Lecture notes: a helical minibinder on a DUF6950 domain

The target is a DUF6950 domain-containing protein from Ascidiaceihabitans, and the sequence shown may be only one domain of it. The binder is a minibinder of 71 residues.

Target sequence: MTFTRLPDWRKHLLAYLQQTARTPFEEGLNDCALFVAGGVLAMTGHDFAAPYRGQYSTTVGGMRLLRDNGFADHIALAKSHLPTKPLAFANVGDAAVMPSSDGPALGIVQGPNVYVLAPSGLAHLPLTNATEILGV

Starting binder sequence: FNEKFNTKKEKINYIQILIDRIKQLREEFIKEFTQFIKDGTEDIVIEDLIKQFIETVFFRLDLIVITIRMN

Computed backbone of the complex, before any changes:
């Protein structure tokens, strides 16, 4: 399954990132697992995380819901909806799989950086750290 | 950056892919910028387009430099 970007996807993505930066971190509403799905929703109108949004309030609860639906983690969910592509072809708005001390995280490509949502807020990491790119 | 090259030919081919991608990015930028001007797009969105184009081209140039330095 592939999603198509809306004509005004840049405006929608900019607005989403600004809103996310001002929104408190909250498991099940504005968290690490939902961040990229929210970006895809903004850019395409499709929310691949819709079955999970608002359905959990803890990290463990979210992981349980994913596993009950056949996904090992939120990255597996994203990969079931988004095609992989080489780093050379990464574009603004694509998703990136980023290594971290707590395991792989998902972020949104913005130029030479990837934005990742953590409990402390939006952070950015170098795009060269990405292990996979998922096309939006 | 996790690319590995077993031969010099693979390394040169990867650099060519990056150069071709830069050419494609230029064409996409021209097309998109022209459409934004025609449509009267908001300045903040046009500024983002220009910024992202500059940064994504420089990112590919950085990848080329990294690739040249690999053994």
């Amino acid at each position: 399954m592939t999603f198509t970007r809306l004509p005004d996807w840049r405006k929608h993505l900019l607005a989403y990132l600004q809103q996310t930066a001002r929104t408190p971190f909250e498991e099940g509403l504005n968290d690490c697992a939902l961040f990229v799905a929210g970006g895809v929703l903004a850019m395409t109108g499709h929310d691949f995380a819709a079955p999970y949004r608002g359905q959990y309030s803890t990290t463990v609860g979210g992981m349980r819901l994913l596993r009950d639906n056949g996904f090992a983690d939120h990255i597996a969910l994203a990969k079931s909806h988004l095609p992989t592509k080489p780093l050379a072809f990464a574009n603004v708005g694509d998703a990136a799989v980023m290594p971290s001390s707590d395991g792989p995280a998902l972020g949104i490509v913005q130029g030479p950086n990837v934005y990742v949502l953590a409990p402390s807020g939006l952070a950015h990491l170098p795009l060269t750290n990405a292990t996979e790119i998922l096309g939006v | 950056f996790n690319e590995k090259f077993n031969t010099k030919k693979e390394k040169i081919n990867y650099i060519q892919i990056l150069i071709d991608r830069i050419k494609q990015l230029r064409e996409e930028f021209i097309k998109e910028f022209t459409q934004f001007i025609k449509d009267g797009t908001e300045d903040i969105v046009i500024e983002d387009l220009i910024k992202q184009f500059i940064e994504t081209v420089f990112f590919r140039l950085d990848l080329i430099v990294i690739t040249i330095r690999m053994n």

Structures and outcomes alike are computed, not measured: each verdict on binding rests on a score calculated from a modelled interface, and whether any of these designs really binds is unknown.

The starting design lays two helices across the target. Binder helix 1 places I17 and R21 against the target loop residue F89 and L18 against A88, while E32 forms a salt bridge with the target's R10. Binder helix 2 runs past the target helix that holds R10, K11 and L14, then reaches the loops around A88 and P112. Near its end, F59 covers a greasy patch made by the target's L87, P112, L127 and T128. The target surface is therefore mixed: positive charge at R10 and K11, exposed loop backbone around A88 and A90, and hydrophobic side chains between them.

Each variant below is built on the best design so far. A mutation that is not kept is undone before the next one is tried.

The first variant carries E32F, in binder helix 1. It is predicted to be damaging, with a large loss, so E32 stays. In the starting design E32 lies against the target's R10 and pairs with its charge. With F32, the model no longer settles on a reliable placement, so no new contacts can be read. A likely reason is that phenylalanine cannot replace the negative charge facing R10.

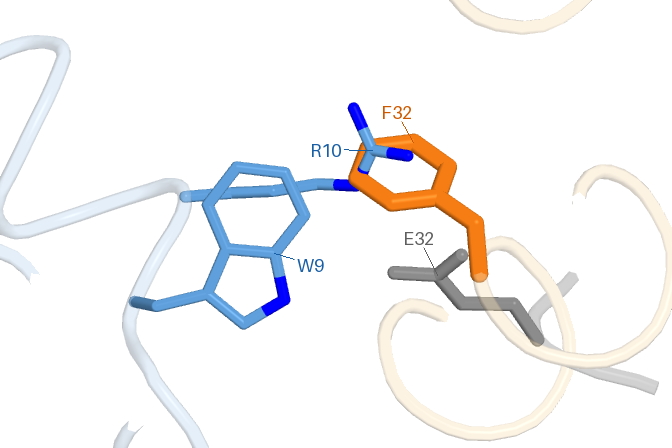
E32F laid onto the earlier design's pose, with the old side chain in gray, the new one in orange and the target's W9 and R10 in blue. Each close-up shows one of several predicted models, with close polar atoms joined by dashes; a bond that most other predictions lack is treated as absent in the text.

The next variant carries I44L, at the start of binder helix 2. The mutation is predicted to be tolerated, with no real change, and is not carried forward. I44 only grazes the target's L14 and Q18, and L44 does the same. The two side chains are equally greasy and similar in size, which probably explains why so little happens.

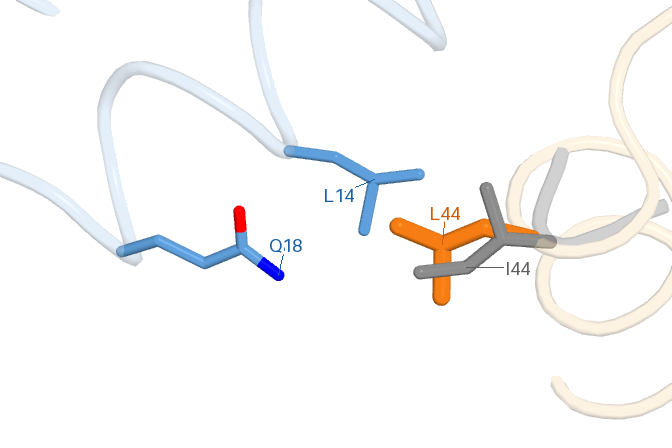
I44L beside the target's L14 and Q18.

Now consider Q52F, in the middle of binder helix 2. The variant is predicted to bind far worse, and Q52 is retained. Q52 touches the target's V92, hydrogen-bonds to Q110 and also bonds to the backbone of G111. F52 leaves the model without a dependable pose. The side chain has lost its hydrogen-bonding ability and gained bulk, and either change could plausibly be at fault.

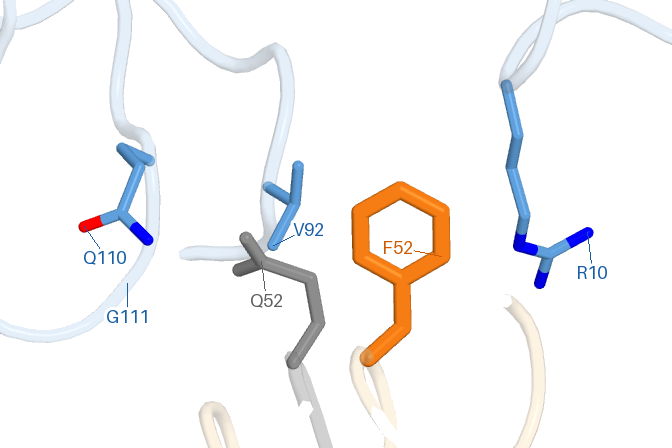
Q52F, with the target's R10, V92, Q110 and G111 drawn.

R60L lies further along the same helix. It is predicted to be tolerated, about level with the best design so far, and R60 remains. The arginine side chain hydrogen-bonds to the backbone of the target's A88 and A90. L60 gives up those bonds and rests against A88 instead, while the binder's R21 gains a bond to the A88 backbone. The new greasy contact and the help from R21 may together offset what is lost.

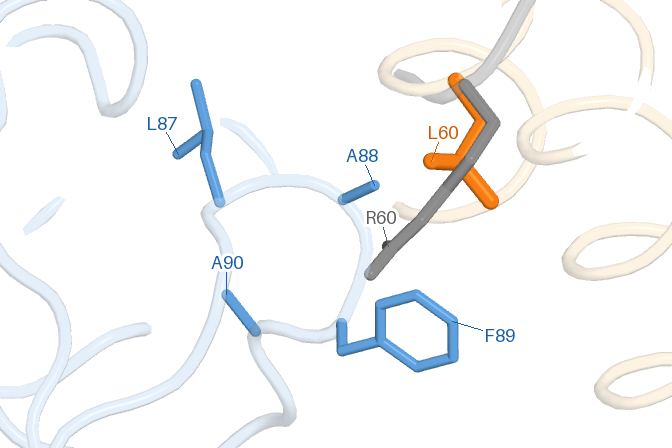
R60L near the target's L87, A88, F89 and A90.

The following variant carries F59S. A large predicted loss follows, and F59 is kept. Here the old side chain covers the target's L87, P112, L127 and T128. With S59 the binder has no trustworthy placement in the model. Serine is small and polar, so it probably cannot fill the space a phenyl ring occupies on this greasy patch.

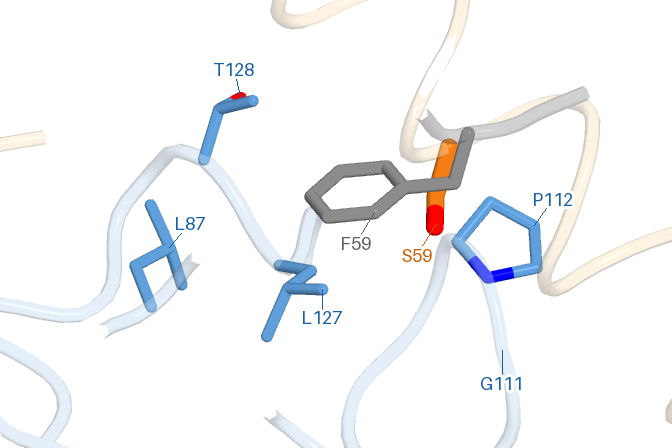
F59S, with the target's L87, G111, P112, L127 and T128 drawn.

Position 52 returns with Q52T. This mutation is predicted to be advantageous, a clear gain, and T52 becomes part of the best design so far. The bonds from Q52 to Q110 and the G111 backbone go, but T52 hydrogen-bonds to the target's R10 and still touches V92. Elsewhere, the binder's Y14 comes to rest on A88 and V45 on R10. Taken with the earlier phenylalanine, this suggests that the site favors a compact side chain that can still hydrogen-bond.

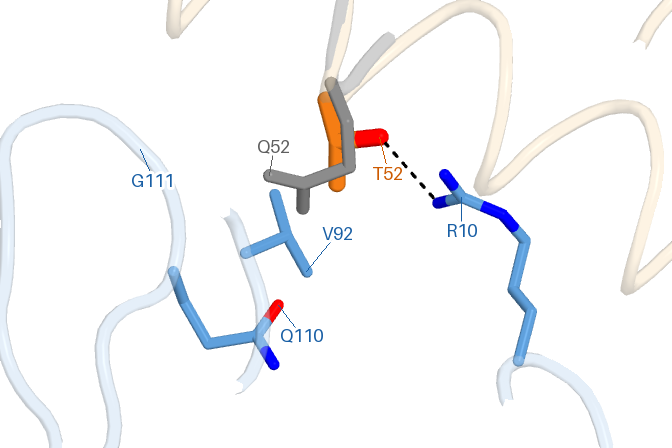
Q52T, with the target's R10, V92, Q110 and G111 drawn.

With T52 in place, the next variant carries D48Y, one helical turn earlier. It is predicted to be tolerated, with no clear gain or loss, and D48 stays for now. D48 forms a salt bridge with the target's R10 and touches L14. Y48 loses the charge pairing but lies across R10, L14 and Q110, and hydrogen-bonds to Q110. E32 gains contact with R10 while V45 loses it. The wider reach of tyrosine may roughly balance the missing charge.

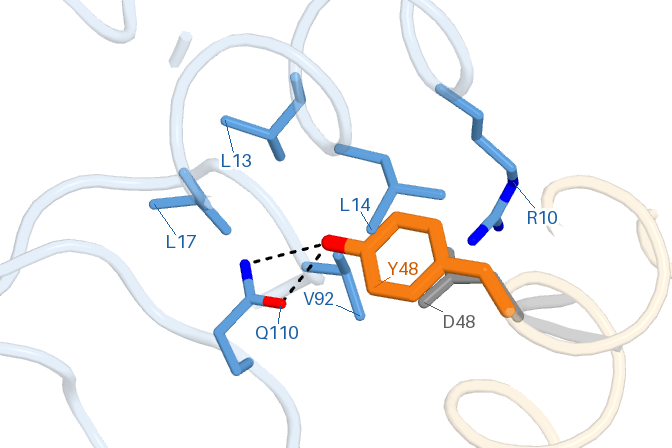
D48Y among the target's R10, L13, L14, L17, V92 and Q110.

L49F is tried beside it. The variant is predicted to bind far worse, and L49 is restored. Both side chains rest on the target's R10, so the direct contact survives. Around it, though, V45 loses its contact with R10, D48 its salt bridge and T52 its hydrogen bond. A larger ring may be crowding its neighbors away from R10.

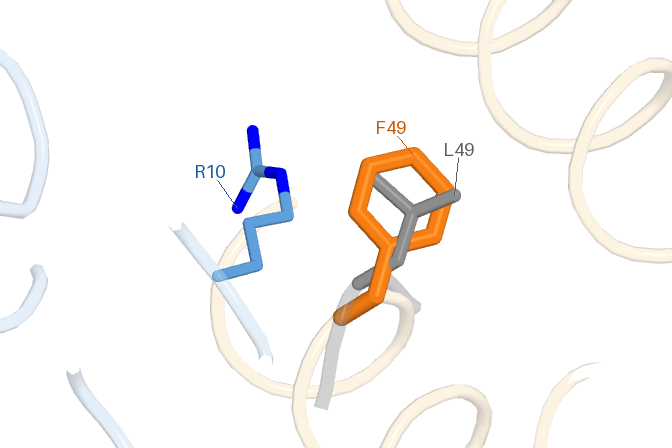
L49F beside the target's R10.

V45W faces the same stretch of target helix. It is predicted to be strongly damaging and is not carried forward. V45 is a small, greasy side chain lying against the target's R10 and K11. W45 yields no pose that the model supports. Tryptophan is much larger than valine, so a lack of room is a reasonable inference.

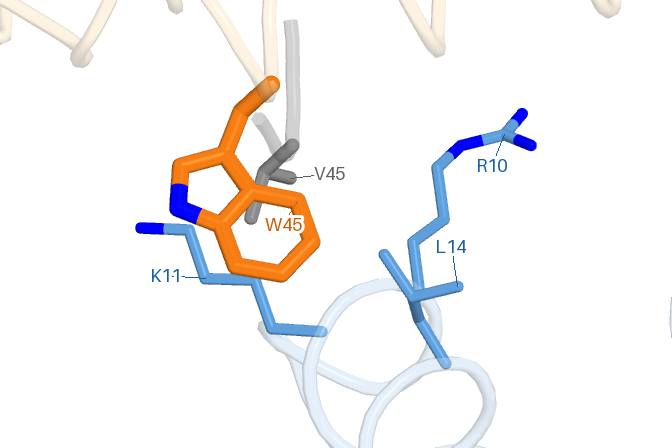
V45W, with the target's R10, K11 and L14 drawn.

The next variant, F1T, changes the first residue of the binder, in a loop. There is a predicted loss, plain but not among the largest, and F1 stays. The backbone of F1 hydrogen-bonds to the backbone of the target's T128, whereas T1 makes no lasting contact with the target. Since both residues have a backbone, the contacts do not show why this bond disappears.

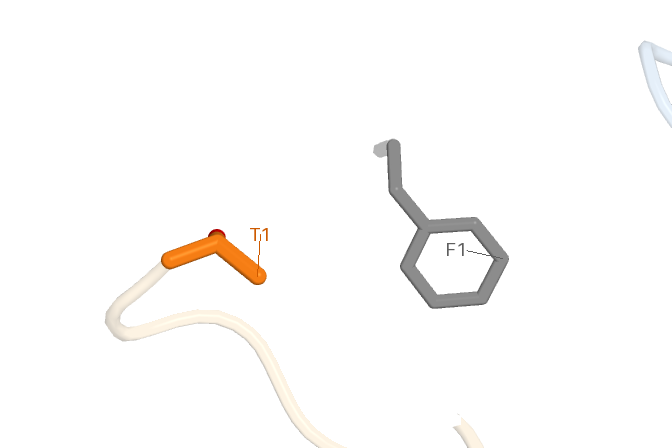
F1T, with the old binder laid onto the new pose and no target residue close enough to draw.

F59I returns to the greasy patch. It is predicted to be tolerated, about even with the best design so far, and F59 is retained. I59 keeps the target's P112 and L127, adds N91 and G111, and leaves L87 and T128. Other contacts shift too: F1 reaches L87 and T52 touches W9 and R10, while I17 leaves F89, F36 leaves R10 and E42 loses its salt bridge with K11. Isoleucine is still greasy and fairly bulky, unlike serine, which may be why it is accepted here.

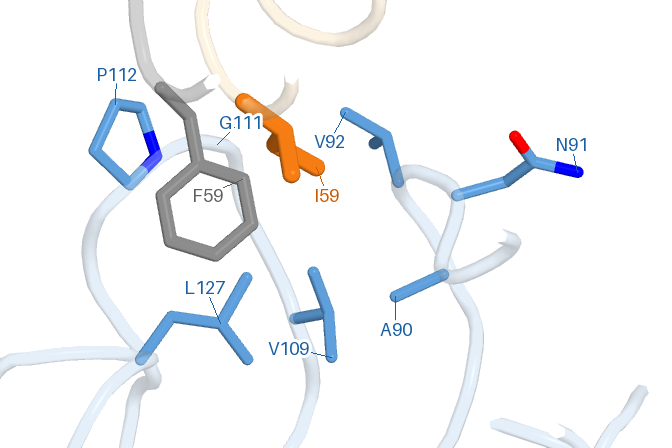
F59I, with the target's A90, N91, V92, V109, G111, P112 and L127 drawn.

Position 60 is revisited with R60F. The mutation is predicted to be advantageous, a clear gain, and F60 joins T52 in the best design so far. As with leucine, the side-chain bonds to the A88 and A90 backbone vanish and a contact with A88 replaces them. R21 now touches A88 and hydrogen-bonds to the backbone of both A88 and A90. A broad aromatic ring may suit this spot better than leucine, although leucine was tried before T52 was present.

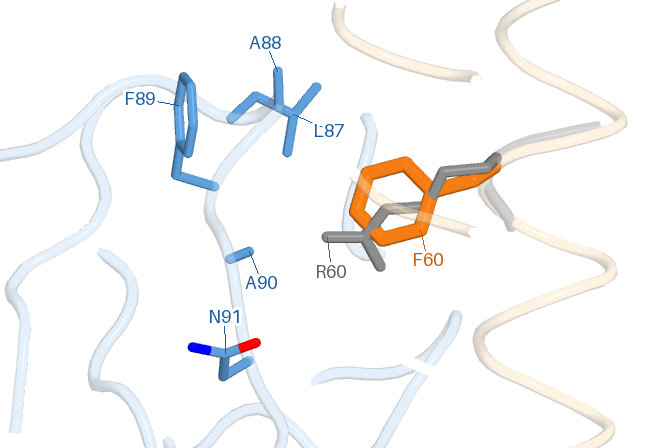
R60F near the target's L87, A88, F89, A90 and N91.

D48Y is then repeated, this time with both T52 and F60 in place. Now it is predicted to bind better, a clear gain, and Y48 is carried forward. The swap is the same as before: a salt bridge with the target's R10 gives way to contact with R10, L14 and Q110 and a hydrogen bond to Q110. V45 again leaves R10. The only difference in background is F60, but the contacts do not explain how it turns a neutral change into a helpful one.

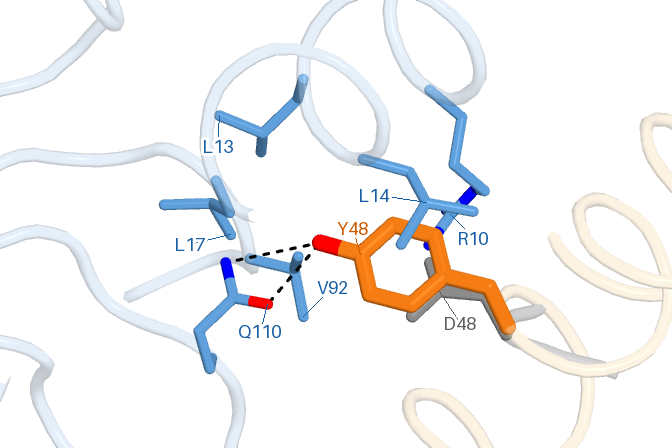
D48Y in the updated design, with the target's R10, L13, L14, L17, V92 and Q110 drawn.

I44E puts an acid where leucine was tried earlier. It is predicted to be tolerated, with no meaningful change, so I44 stays. I44 now rests on the target's L14. E44 keeps that contact and adds a hydrogen bond to Q18, and F59 regains L87. Perhaps the new polar contact only makes up for the greasy surface given away.

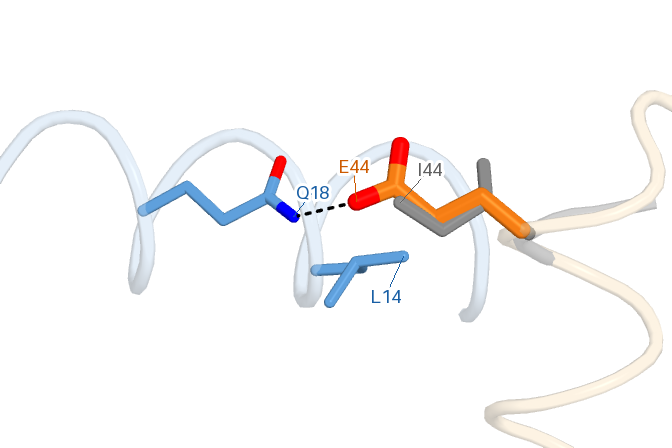
I44E beside the target's L14 and Q18.

R21H tests the residue that serves the A88 to N91 loop. It too is predicted to be tolerated, and R21 is kept. R21 touches A88 and F89 and hydrogen-bonds to N91 and to the backbone of A88 and A90. H21 keeps all of this except the A88 bond, while F59 touches L87 and F60 touches A90. Histidine can also hydrogen-bond, which probably preserves most of the role.

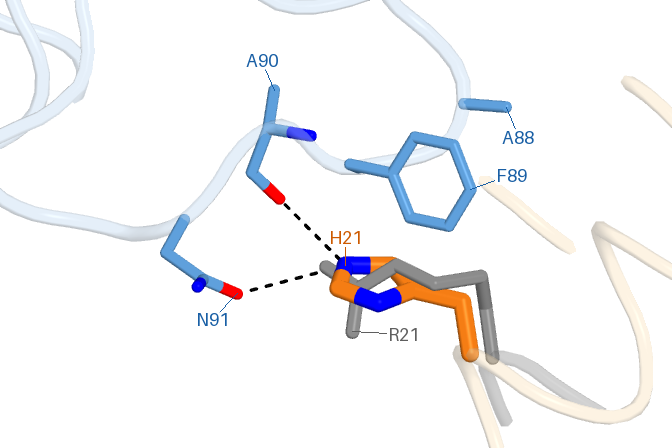
R21H, with the target's A88, F89, A90 and N91 drawn.

T56S, in binder helix 2, is a much smaller change. The prediction is level with the best design so far, and T56 remains. Both side chains skim the target's V92, G111 and P112 without a firm hold. Both are small and carry a hydroxyl, so a neutral result is unsurprising.

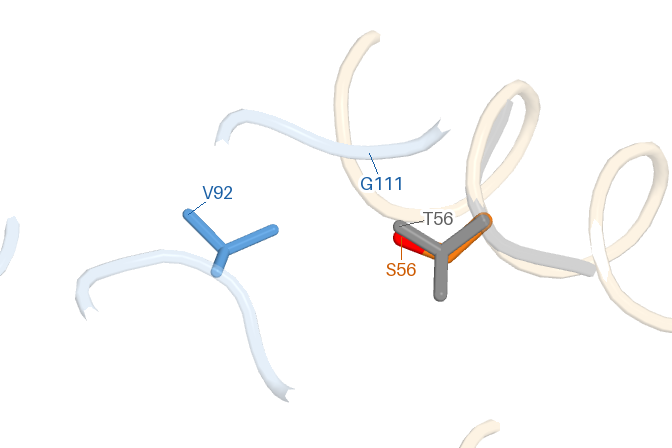
T56S near the target's V92 and G111.

Y14W, in binder helix 1, enlarges an aromatic side chain. A large predicted loss results, and Y14 is kept. W14 still rests on the target's A88, and F1 gains L87, but I17 leaves F89 and L18 leaves A88. The bulkier ring may be disturbing how this helix sits.

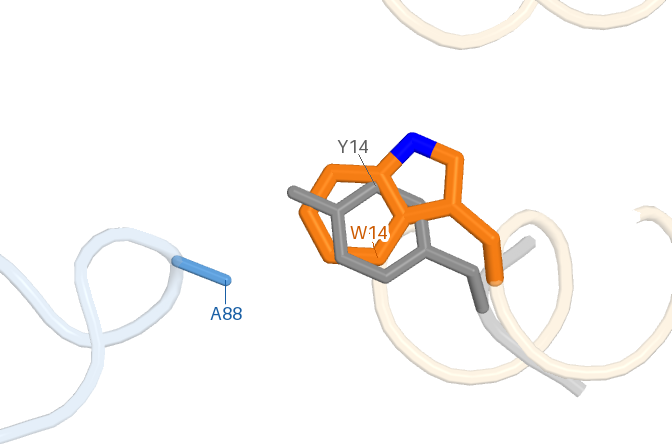
Y14W beside the target's A88.

L61K places a charge near the end of binder helix 2. It is predicted to be strongly damaging, and L61 is restored. Neither L61 nor K61 has a lasting contact with the target, yet R21 leaves A88, I44 leaves L14 and Y48 leaves R10. Trading a greasy side chain for a charged one may upset the binder's own packing, but the target contacts cannot confirm that.

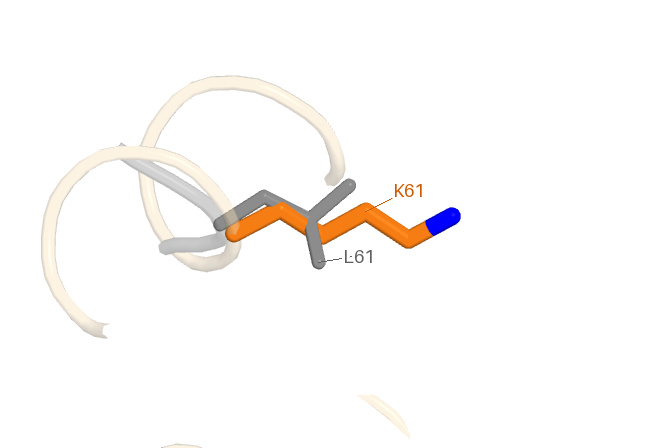
L61K, with no target residue close enough to draw.

The best design overall therefore combines Q52T, R60F and D48Y. It is predicted to bind far better than the starting design, and its modelled interface is confident.

Final binder sequence: FNEKFNTKKEKINYIQILIDRIKQLREEFIKEFTQFIKDGTEDIVIEYLIKTFIETVFFFLDLIVITIRMN

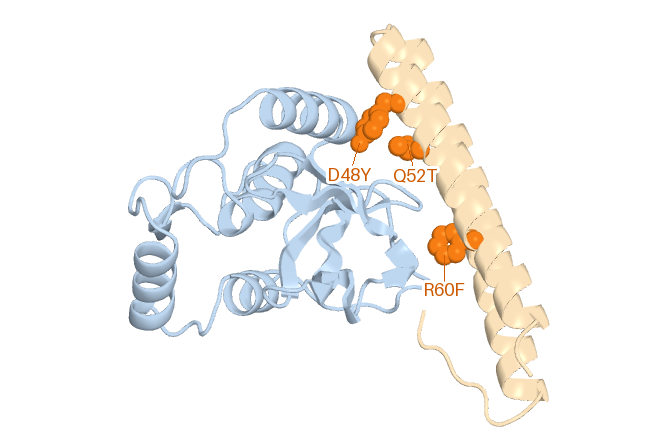
The whole final complex, target in pale blue and binder in pale orange, with the side chains that differ from the start shown as orange spheres.

What does this target want from a binder? Around its R10, the predictions favor keeping the acid at position 32, a compact hydrogen-bonding residue such as threonine at 52, and the modest greasy residues V45 and L49. Phenylalanine at 32, 49 or 52 and tryptophan at 45 are all predicted to be costly. Tyrosine at 48 reaches R10, L14 and Q110, but its predicted benefit appears only once F60 is present.

Over the loop from A88 to N91, the predictions favor phenylalanine at 60, with a hydrogen-bonding residue at 21, where arginine and histidine look equivalent. Y14 is best left no larger. On the patch near P112 and L127, position 59 needs a bulky greasy side chain: phenylalanine or isoleucine serves, serine does not. F1 is worth keeping, as is L61, which matters in the predictions without touching the target. Positions 44 and 56 accept the few changes tried, so they offer freedom but no predicted gain so far.